# Nanobody design against a Lysobacter DUF4404 protein

The target is a DUF4404 family protein from Lysobacter: MPLSRERLEAELTALEAQLPQIEDGSDRHDVLAAFARVANPVLDQAAPEDYAYAVDRVQAMLAARGLVLEDDGVG

Starting nanobody, numbered sequentially along the chain: QVQLVETGGGLVQPGGSLRLSCTASGFPFSVYGMNWVRQAPGKGLEWLSGISGSGGRKYYVDSVKGRFTISRDNAKNTLYLQMNSLQPDDTAVYFCARGPPFSVTGLSSLDYWGQGTQVTVSS

Predicted structure:
């Protein structure tokens, strides 16, 4: 039951919209842990051809908000 | 459905070595970070080690650093933990658990868990 690319885009946009709320009052580690719990269900719904794109989008969301270190090794 | 199955636990003498395996199925293994966690008798869960999806980054709690080595073989969908210099206080049930595709340590980022494998270090 993989999402279409269009529906995956909608879910990724919704994830990005959640980040400011998750960040409120939390340190960086707690934000990352909380975000993991909402991000993984979205990634699980991606079609195989979209996995790399979806992972890149999730990582970019975190980077845009200064939440990941430049040396993260997730490939 | 996601499945994680640990094997390789057993009885070992102090100072000995053991290699645990965790076989993954039902998800694109190489996408996700993977982790080892243990629970000693009567104790809470302790995060031990994590590895990025590619295997390029590895993380350890200080108490096992230098003794334990995490690795993965993405062609075999298998996560490993090499444990050396084992001591009685390493006795625990060891779990593998799936994390996200970004760096975060600890328990609260883990979504799927195996059933665990018992490791006993005793004379």
């Amino acid at each position: 039951m993989p999402l279409s690319r269009e529906r995956l885009e909608a879910e990724l946009t919704a994830l990005e919209a959640q980040l400011p709320q998750i960040e409120d009052g939390s340190d960086r580690h707690d934000v990352l842990a909380a975000f993991a719990r909402v991000a993984n269900p979205v990634l699980d719904q991606a079609a195989p051809e979209d996995y790399a794109y979806a992972v890149d989008r999730v990582q970019a969301m975190l980077a845009a908000r200064g939440l990941v270190l430049e040396d993260d090794g997730v490939g | 459905q996601v499945q994680l199955v640990e094997t390789g636990g057993g009885l070992v003498q102090p100072g000995g070595s053991l290699r645990l395996s965790c076989t993954a199925s039902g998800f694109p293994f190489s996408v996700y970070g993977m982790n080892w966690v243990r629970q000693a008798p009567g104790k809470g869960l302790e995060w031990l080690s994590g590895i990025s999806g590619s295997g390029g980054r590895k993380y350890y709690v200080d108490s096992v650093k230098g003794r334990f080595t995490i690795s993965r073989d993405n062609a075999k969908n298998t996560l490993y933990l090499q444990m050396n210099s084992l001591q009685p206080d390493d006795t625990a049930v060891y779990f593998c658990a799936r994390g996200p595709p970004f760096s975060v340590t600890g328990l609260s980022s883990l979504d799927y868990w195996g059933q665990g494998t018992q490791v006993t270090v005793s004379s």

All structures and effects on binding are computed, not measured.

## Variant 1

The binder swaps S to Y at position 103 and S to E at position 108, and predicted binding rises. In CDR3, Y103 only grazes target L32, while E108 keeps serine's backbone hydrogen bond to target R37. These contacts do not explain the gain. Both swaps carry forward into the reference, the best design so far.

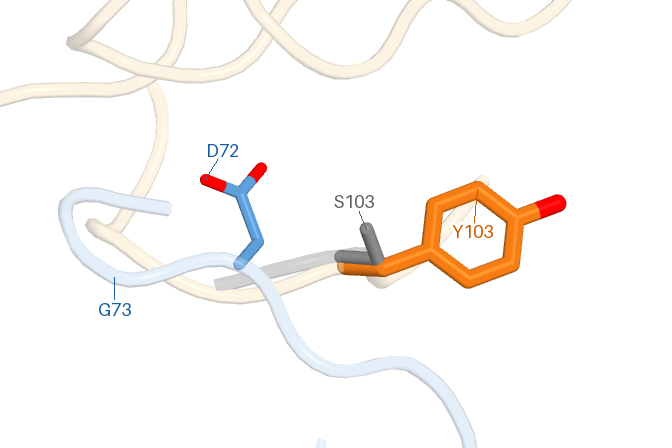
S to Y at position 103, with the old side chain gray, the new one orange and target D72 and G73 blue. The close-ups each come from a single predicted structure, whose polar contacts are dashed; the discussion ignores those that don't recur across predictions.

## Variant 2

Swapping S to R at position 52, R to Y at position 98 and T to S at position 105 yields a binder predicted to grip far less firmly than the reference. It cannot be placed reliably on the target. Tyrosine cannot reproduce the salt bridge from binder R98 to target D44, one plausible cause.

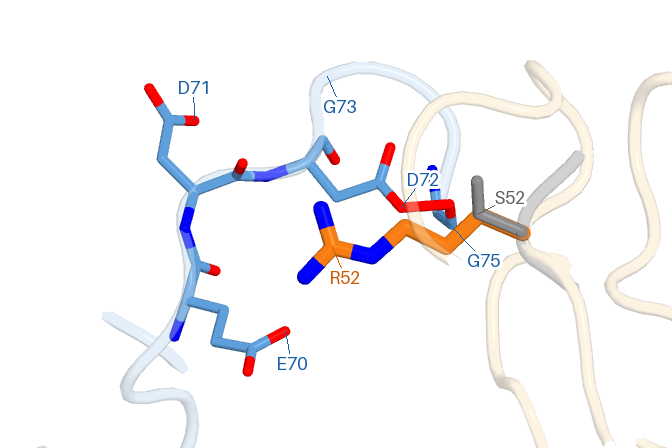
S to R at position 52, overlaid on the reference pose near target E70, D71 and D72.

## Variant 3

The binder with S to L at position 54 and R to K at position 98 is expected to bind far less avidly than the reference. It docks differently, with previously free position 54 meeting target N40 and P41. Binder K98 loses the bridge to target D44 and merely brushes D72 and G73, so positive charge alone may not suffice.

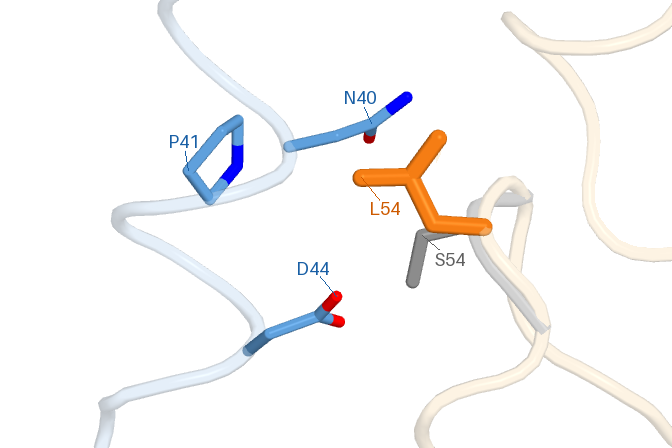
S to L at position 54 near target N40, P41 and D44, with the old binder overlaid on the new pose.

## Variant 4

Carrying Y to H at position 32, G to D at position 53 and R to K at position 98, the modelled complex appears far less stable than the reference. No dependable pose emerges. In the reference, binder Y32 and R98 both bond to target D44, and G53 bonds to target G75, backbone to backbone. Disturbing either site could be costly.

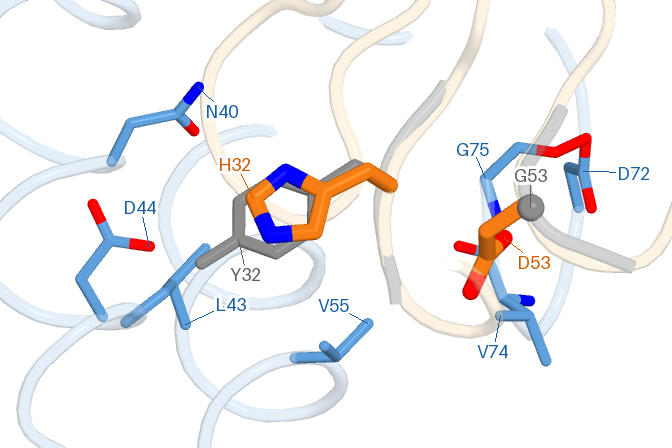
Y to H at position 32 and G to D at position 53, overlaid on the reference pose near target D44 and G75.

## Variant 5

With F to L at position 102 and E to S at position 108, predicted binding weakens sharply. The pose is uncertain. Binder F102 normally nestles among target L32, F35, A36, V58 and L62, a hydrophobic pocket that leucine may underfill. Since S108 simply restores the starting residue, L102 is the likelier cause.

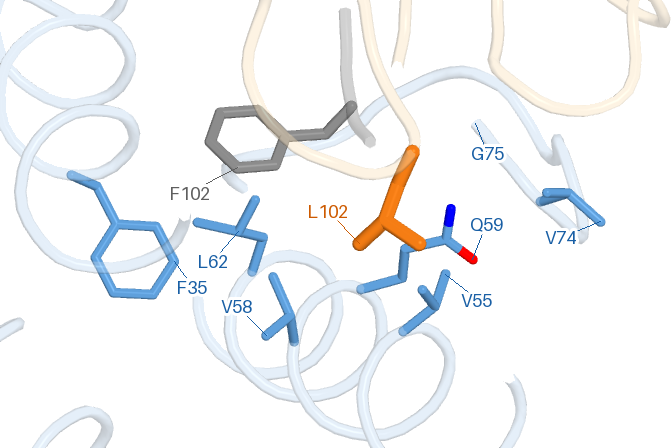
F to L at position 102, overlaid on the reference pose near target F35, V58 and L62.

## Variant 6

The swaps are V to I at position 31 and S to F at position 52, and predicted binding stays about level. In a shifted pose, the larger I31 of CDR1 keeps target Y51 and also reaches V55. Binder F52 finds no steady partner, where serine skimmed target G75. Both swaps seem tolerated, but neither is kept.

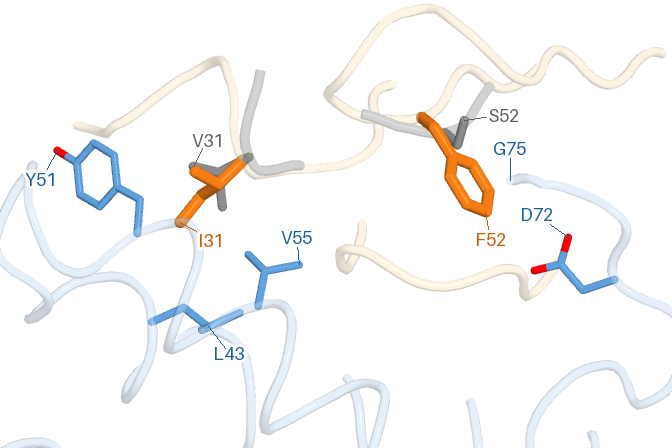
V to I at position 31 and S to F at position 52, with target Y51, V55 and G75.

## Variant 7

Swapping S to D at position 52, S to T at position 54 and F to M at position 102 yields a much looser predicted grip than the reference. Binder D52 and T54 make no lasting contact. M102 keeps target F35 and L62 and adds L69, but loses L32, A36 and V58, suggesting that a flexible chain replaces the ring poorly. The pose shifts, and hydrogen bonds from binder R57 and G99 disappear.

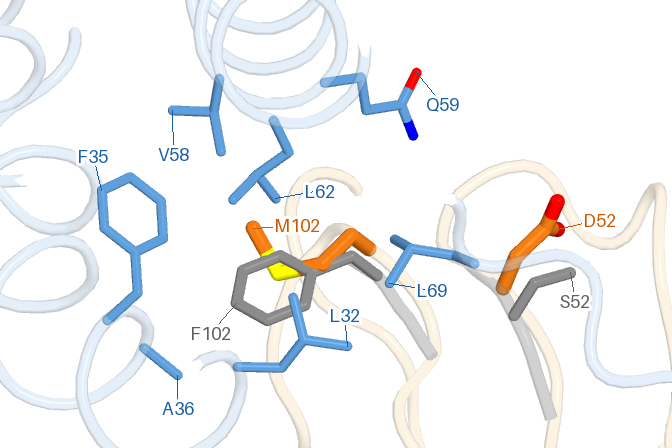
F to M at position 102 and S to D at position 52, with target F35, L62 and L69.

## Variant 8

The binder with S to D at position 54, R to S at position 57 and P to F at position 100 is predicted to bind much less avidly than the reference. Where proline rested on target A36, F100 also reaches F35, A39 and L62. It may crowd binder F102, which loses target L32 and F35 as the pose shifts. Binder S57 gives up target D71 and D72, while D54 stays unengaged.

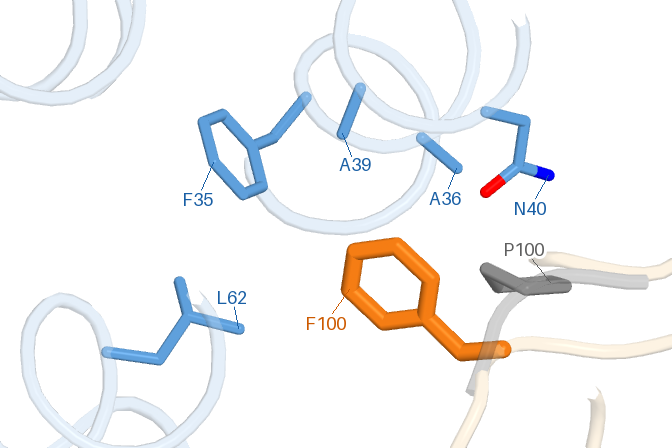
P to F at position 100, with target F35, A36, A39 and L62.

## Variant 9

Carrying Y to W at position 32, R to Y at position 57 and S to V at position 109, the modelled complex appears less stable than the reference. Binder W32 trades hydrogen bonds with target D44 for bonding to Y51, Y57 touches target D71 without arginine's hydrogen bond, and V109 settles against target A33. The shifted pose also loses backbone bonds to target N40 and R37, so the added packing may not repay the polar losses.

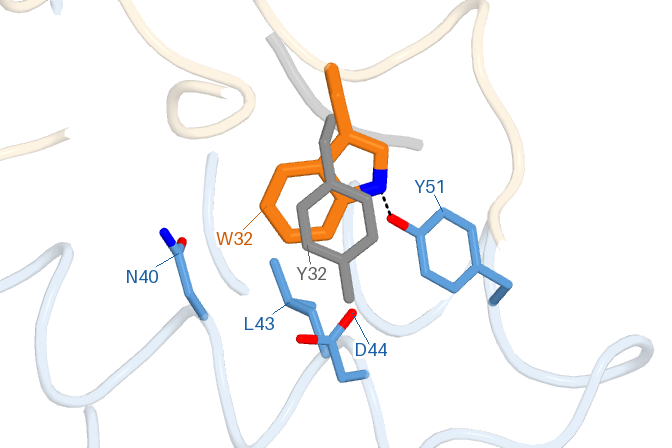
Y to W at position 32, with target N40, L43, D44 and Y51.

## Variant 10

With R to H at position 57 and P to Y at position 100, predicted binding weakens greatly. Without a trustworthy pose, the reasons are tentative. Shorter, mostly neutral histidine may suit target D71 and D72 less well than arginine, and tyrosine may be too bulky beside target A36.

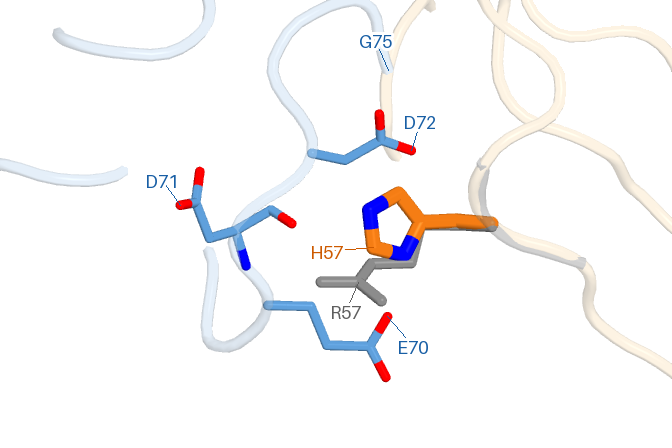
R to H at position 57, overlaid on the reference pose near target E70, D71 and D72.

## Variant 11

The swaps are P to I at position 101 and T to Q at position 105, and predicted binding falls steeply. Binder Q105 preserves the backbone bond to target H29. I101 adds target V58 to L43 and V55 but loses its backbone bond to Q59. The pose shifts and sheds bonds to target N40 and R37, perhaps because the branched side chain displaces CDR3.

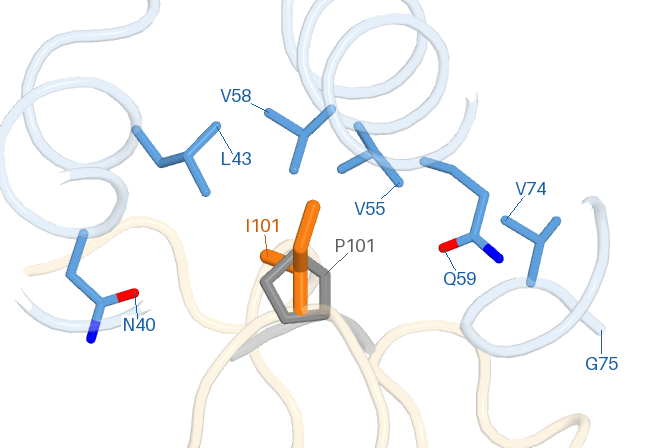
P to I at position 101, with target L43, V55, V58 and Q59.

## Variant 12

Swapping F to G at position 102, V to I at position 104 and E to S at position 108 yields a binder expected to grip far less firmly than the reference. Its placement is unresolved. Glycine leaves nothing to fill the hydrophobic pocket, a likely cost, though isoleucine may also disturb valine's fit against target L32 and A33.

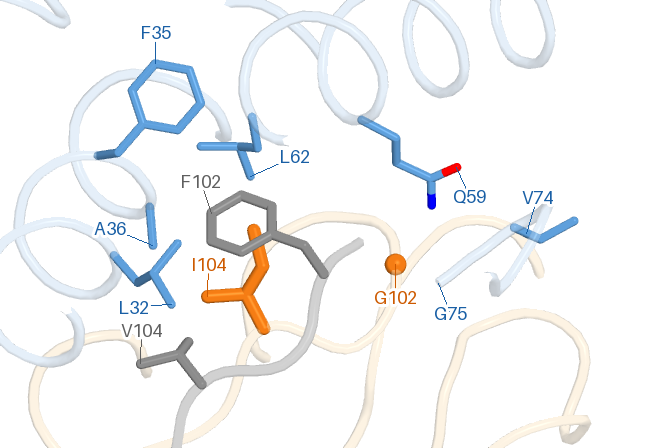
F to G at position 102 and V to I at position 104, overlaid on the reference pose near target L32, F35 and A36.

## Variant 13

The binder with Y to M at position 32, P to L at position 100 and P to S at position 101 is predicted to bind far less avidly than the reference. No convincing pose is found. Methionine lacks tyrosine's hydroxyl for bonding to target D44, and replacing both prolines may loosen the loop that meets target A36, L43 and V55.

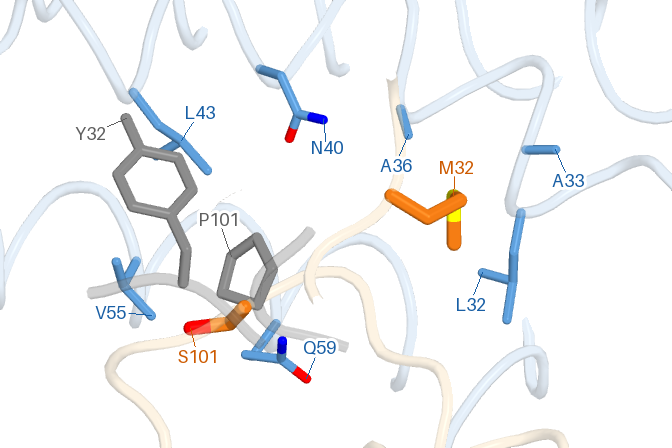
P to S at position 101 and Y to M at position 32, with target N40, L43, V55 and Q59.

## Variant 14

Carrying R to K at position 57, Y to F at position 59 and E to R at position 108, the modelled complex appears much less stable than the reference. Its geometry is uncertain. Binder Y59 only skimmed target D72, but lysine may miss arginine's bond to the target D71 backbone, and R108 may be repelled by target R37.

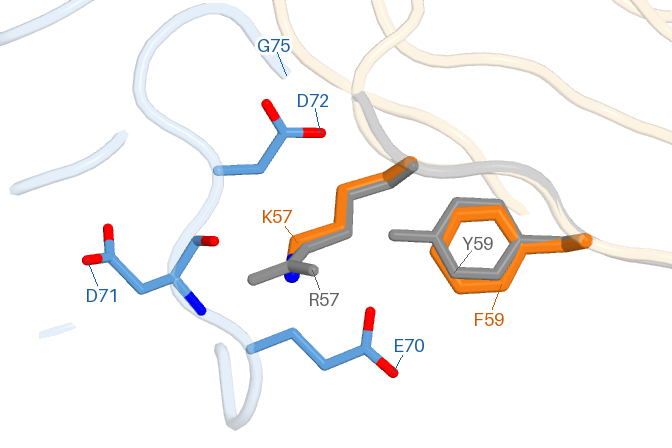
R to K at position 57 and Y to F at position 59, overlaid on the reference pose near target D71 and D72.

## Variant 15

With F to L at position 102 and D to T at position 111, predicted binding weakens severely. No reliable pose results. Threonine removes a like charge near target D44 but may sacrifice aspartate's hydrogen bond to target N40, while leucine again deprives the pocket of the binder's ring.

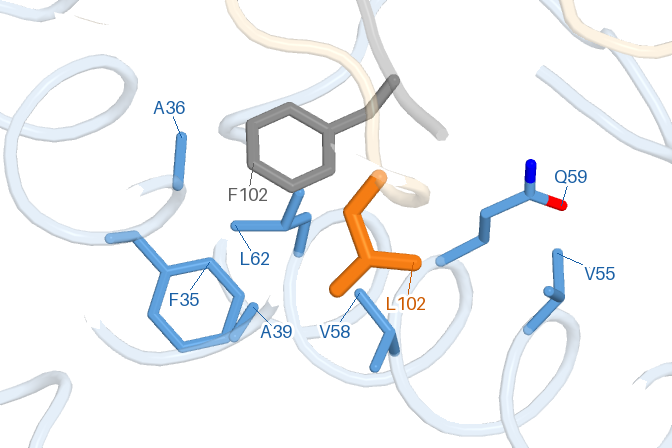
F to L at position 102, overlaid on the reference pose near target F35, A36, V58 and L62.

## Variant 16

The swaps are Y to F at position 32, P to A at position 101 and T to G at position 105, and predicted binding rises greatly. Binder F32 lies against target N40, L43 and D44 without tyrosine's hydrogen bonds. A101 releases target L43 but keeps V55 and the backbone bond to Q59, while G105 no longer bonds to target H29.

Elsewhere, binder P28 gains target D44, and V31 gains target L43 and V55. Closer CDR1 packing may outweigh the lost hydrogen bonds, though the same gains accompany a decline in variant 7. No single swap can be credited, and all three enter the reference.

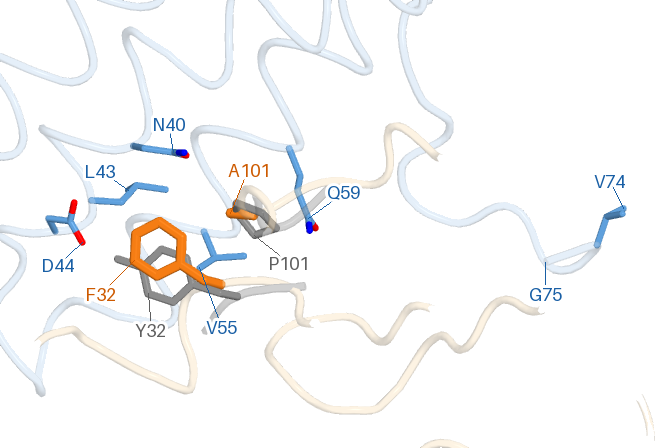
Y to F at position 32 and P to A at position 101, with target N40, L43, D44, V55 and Q59.

## What the predictions favor

Variant 16 is the best overall, with far stronger predicted binding than the start. It carries F32, A101, Y103, G105 and E108.

Final sequence: QVQLVETGGGLVQPGGSLRLSCTASGFPFSVFGMNWVRQAPGKGLEWLSGISGSGGRKYYVDSVKGRFTISRDNAKNTLYLQMNSLQPDDTAVYFCARGPAFYVGGLESLDYWGQGTQVTVSS

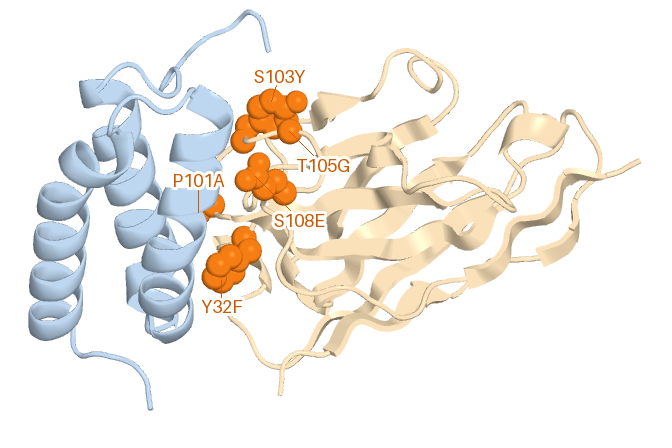
The final complex, with the target pale blue, the binder pale orange and side chains that differ from the start as orange spheres.

Because swaps always come in groups, individual preferences are inferred. The predictions favor phenylalanine at binder position 102, filling the pocket between the target's helices. Around it they favor compact residues: P100 against target A36, alanine or proline at 101 with its backbone bonded to target Q59, and V104 against target L32. In CDR1, they favor valine or isoleucine at 31 near target Y51, and phenylalanine or tyrosine at 32 over target N40 and L43.

The favored polar anchors are binder R98 paired with target D44, R57 at the target's acidic E70 to D72 loop, and D111 bonded to target N40. The predictions argue against replacing F102, adding bulk at 100 or 101, or exchanging either arginine, even for lysine.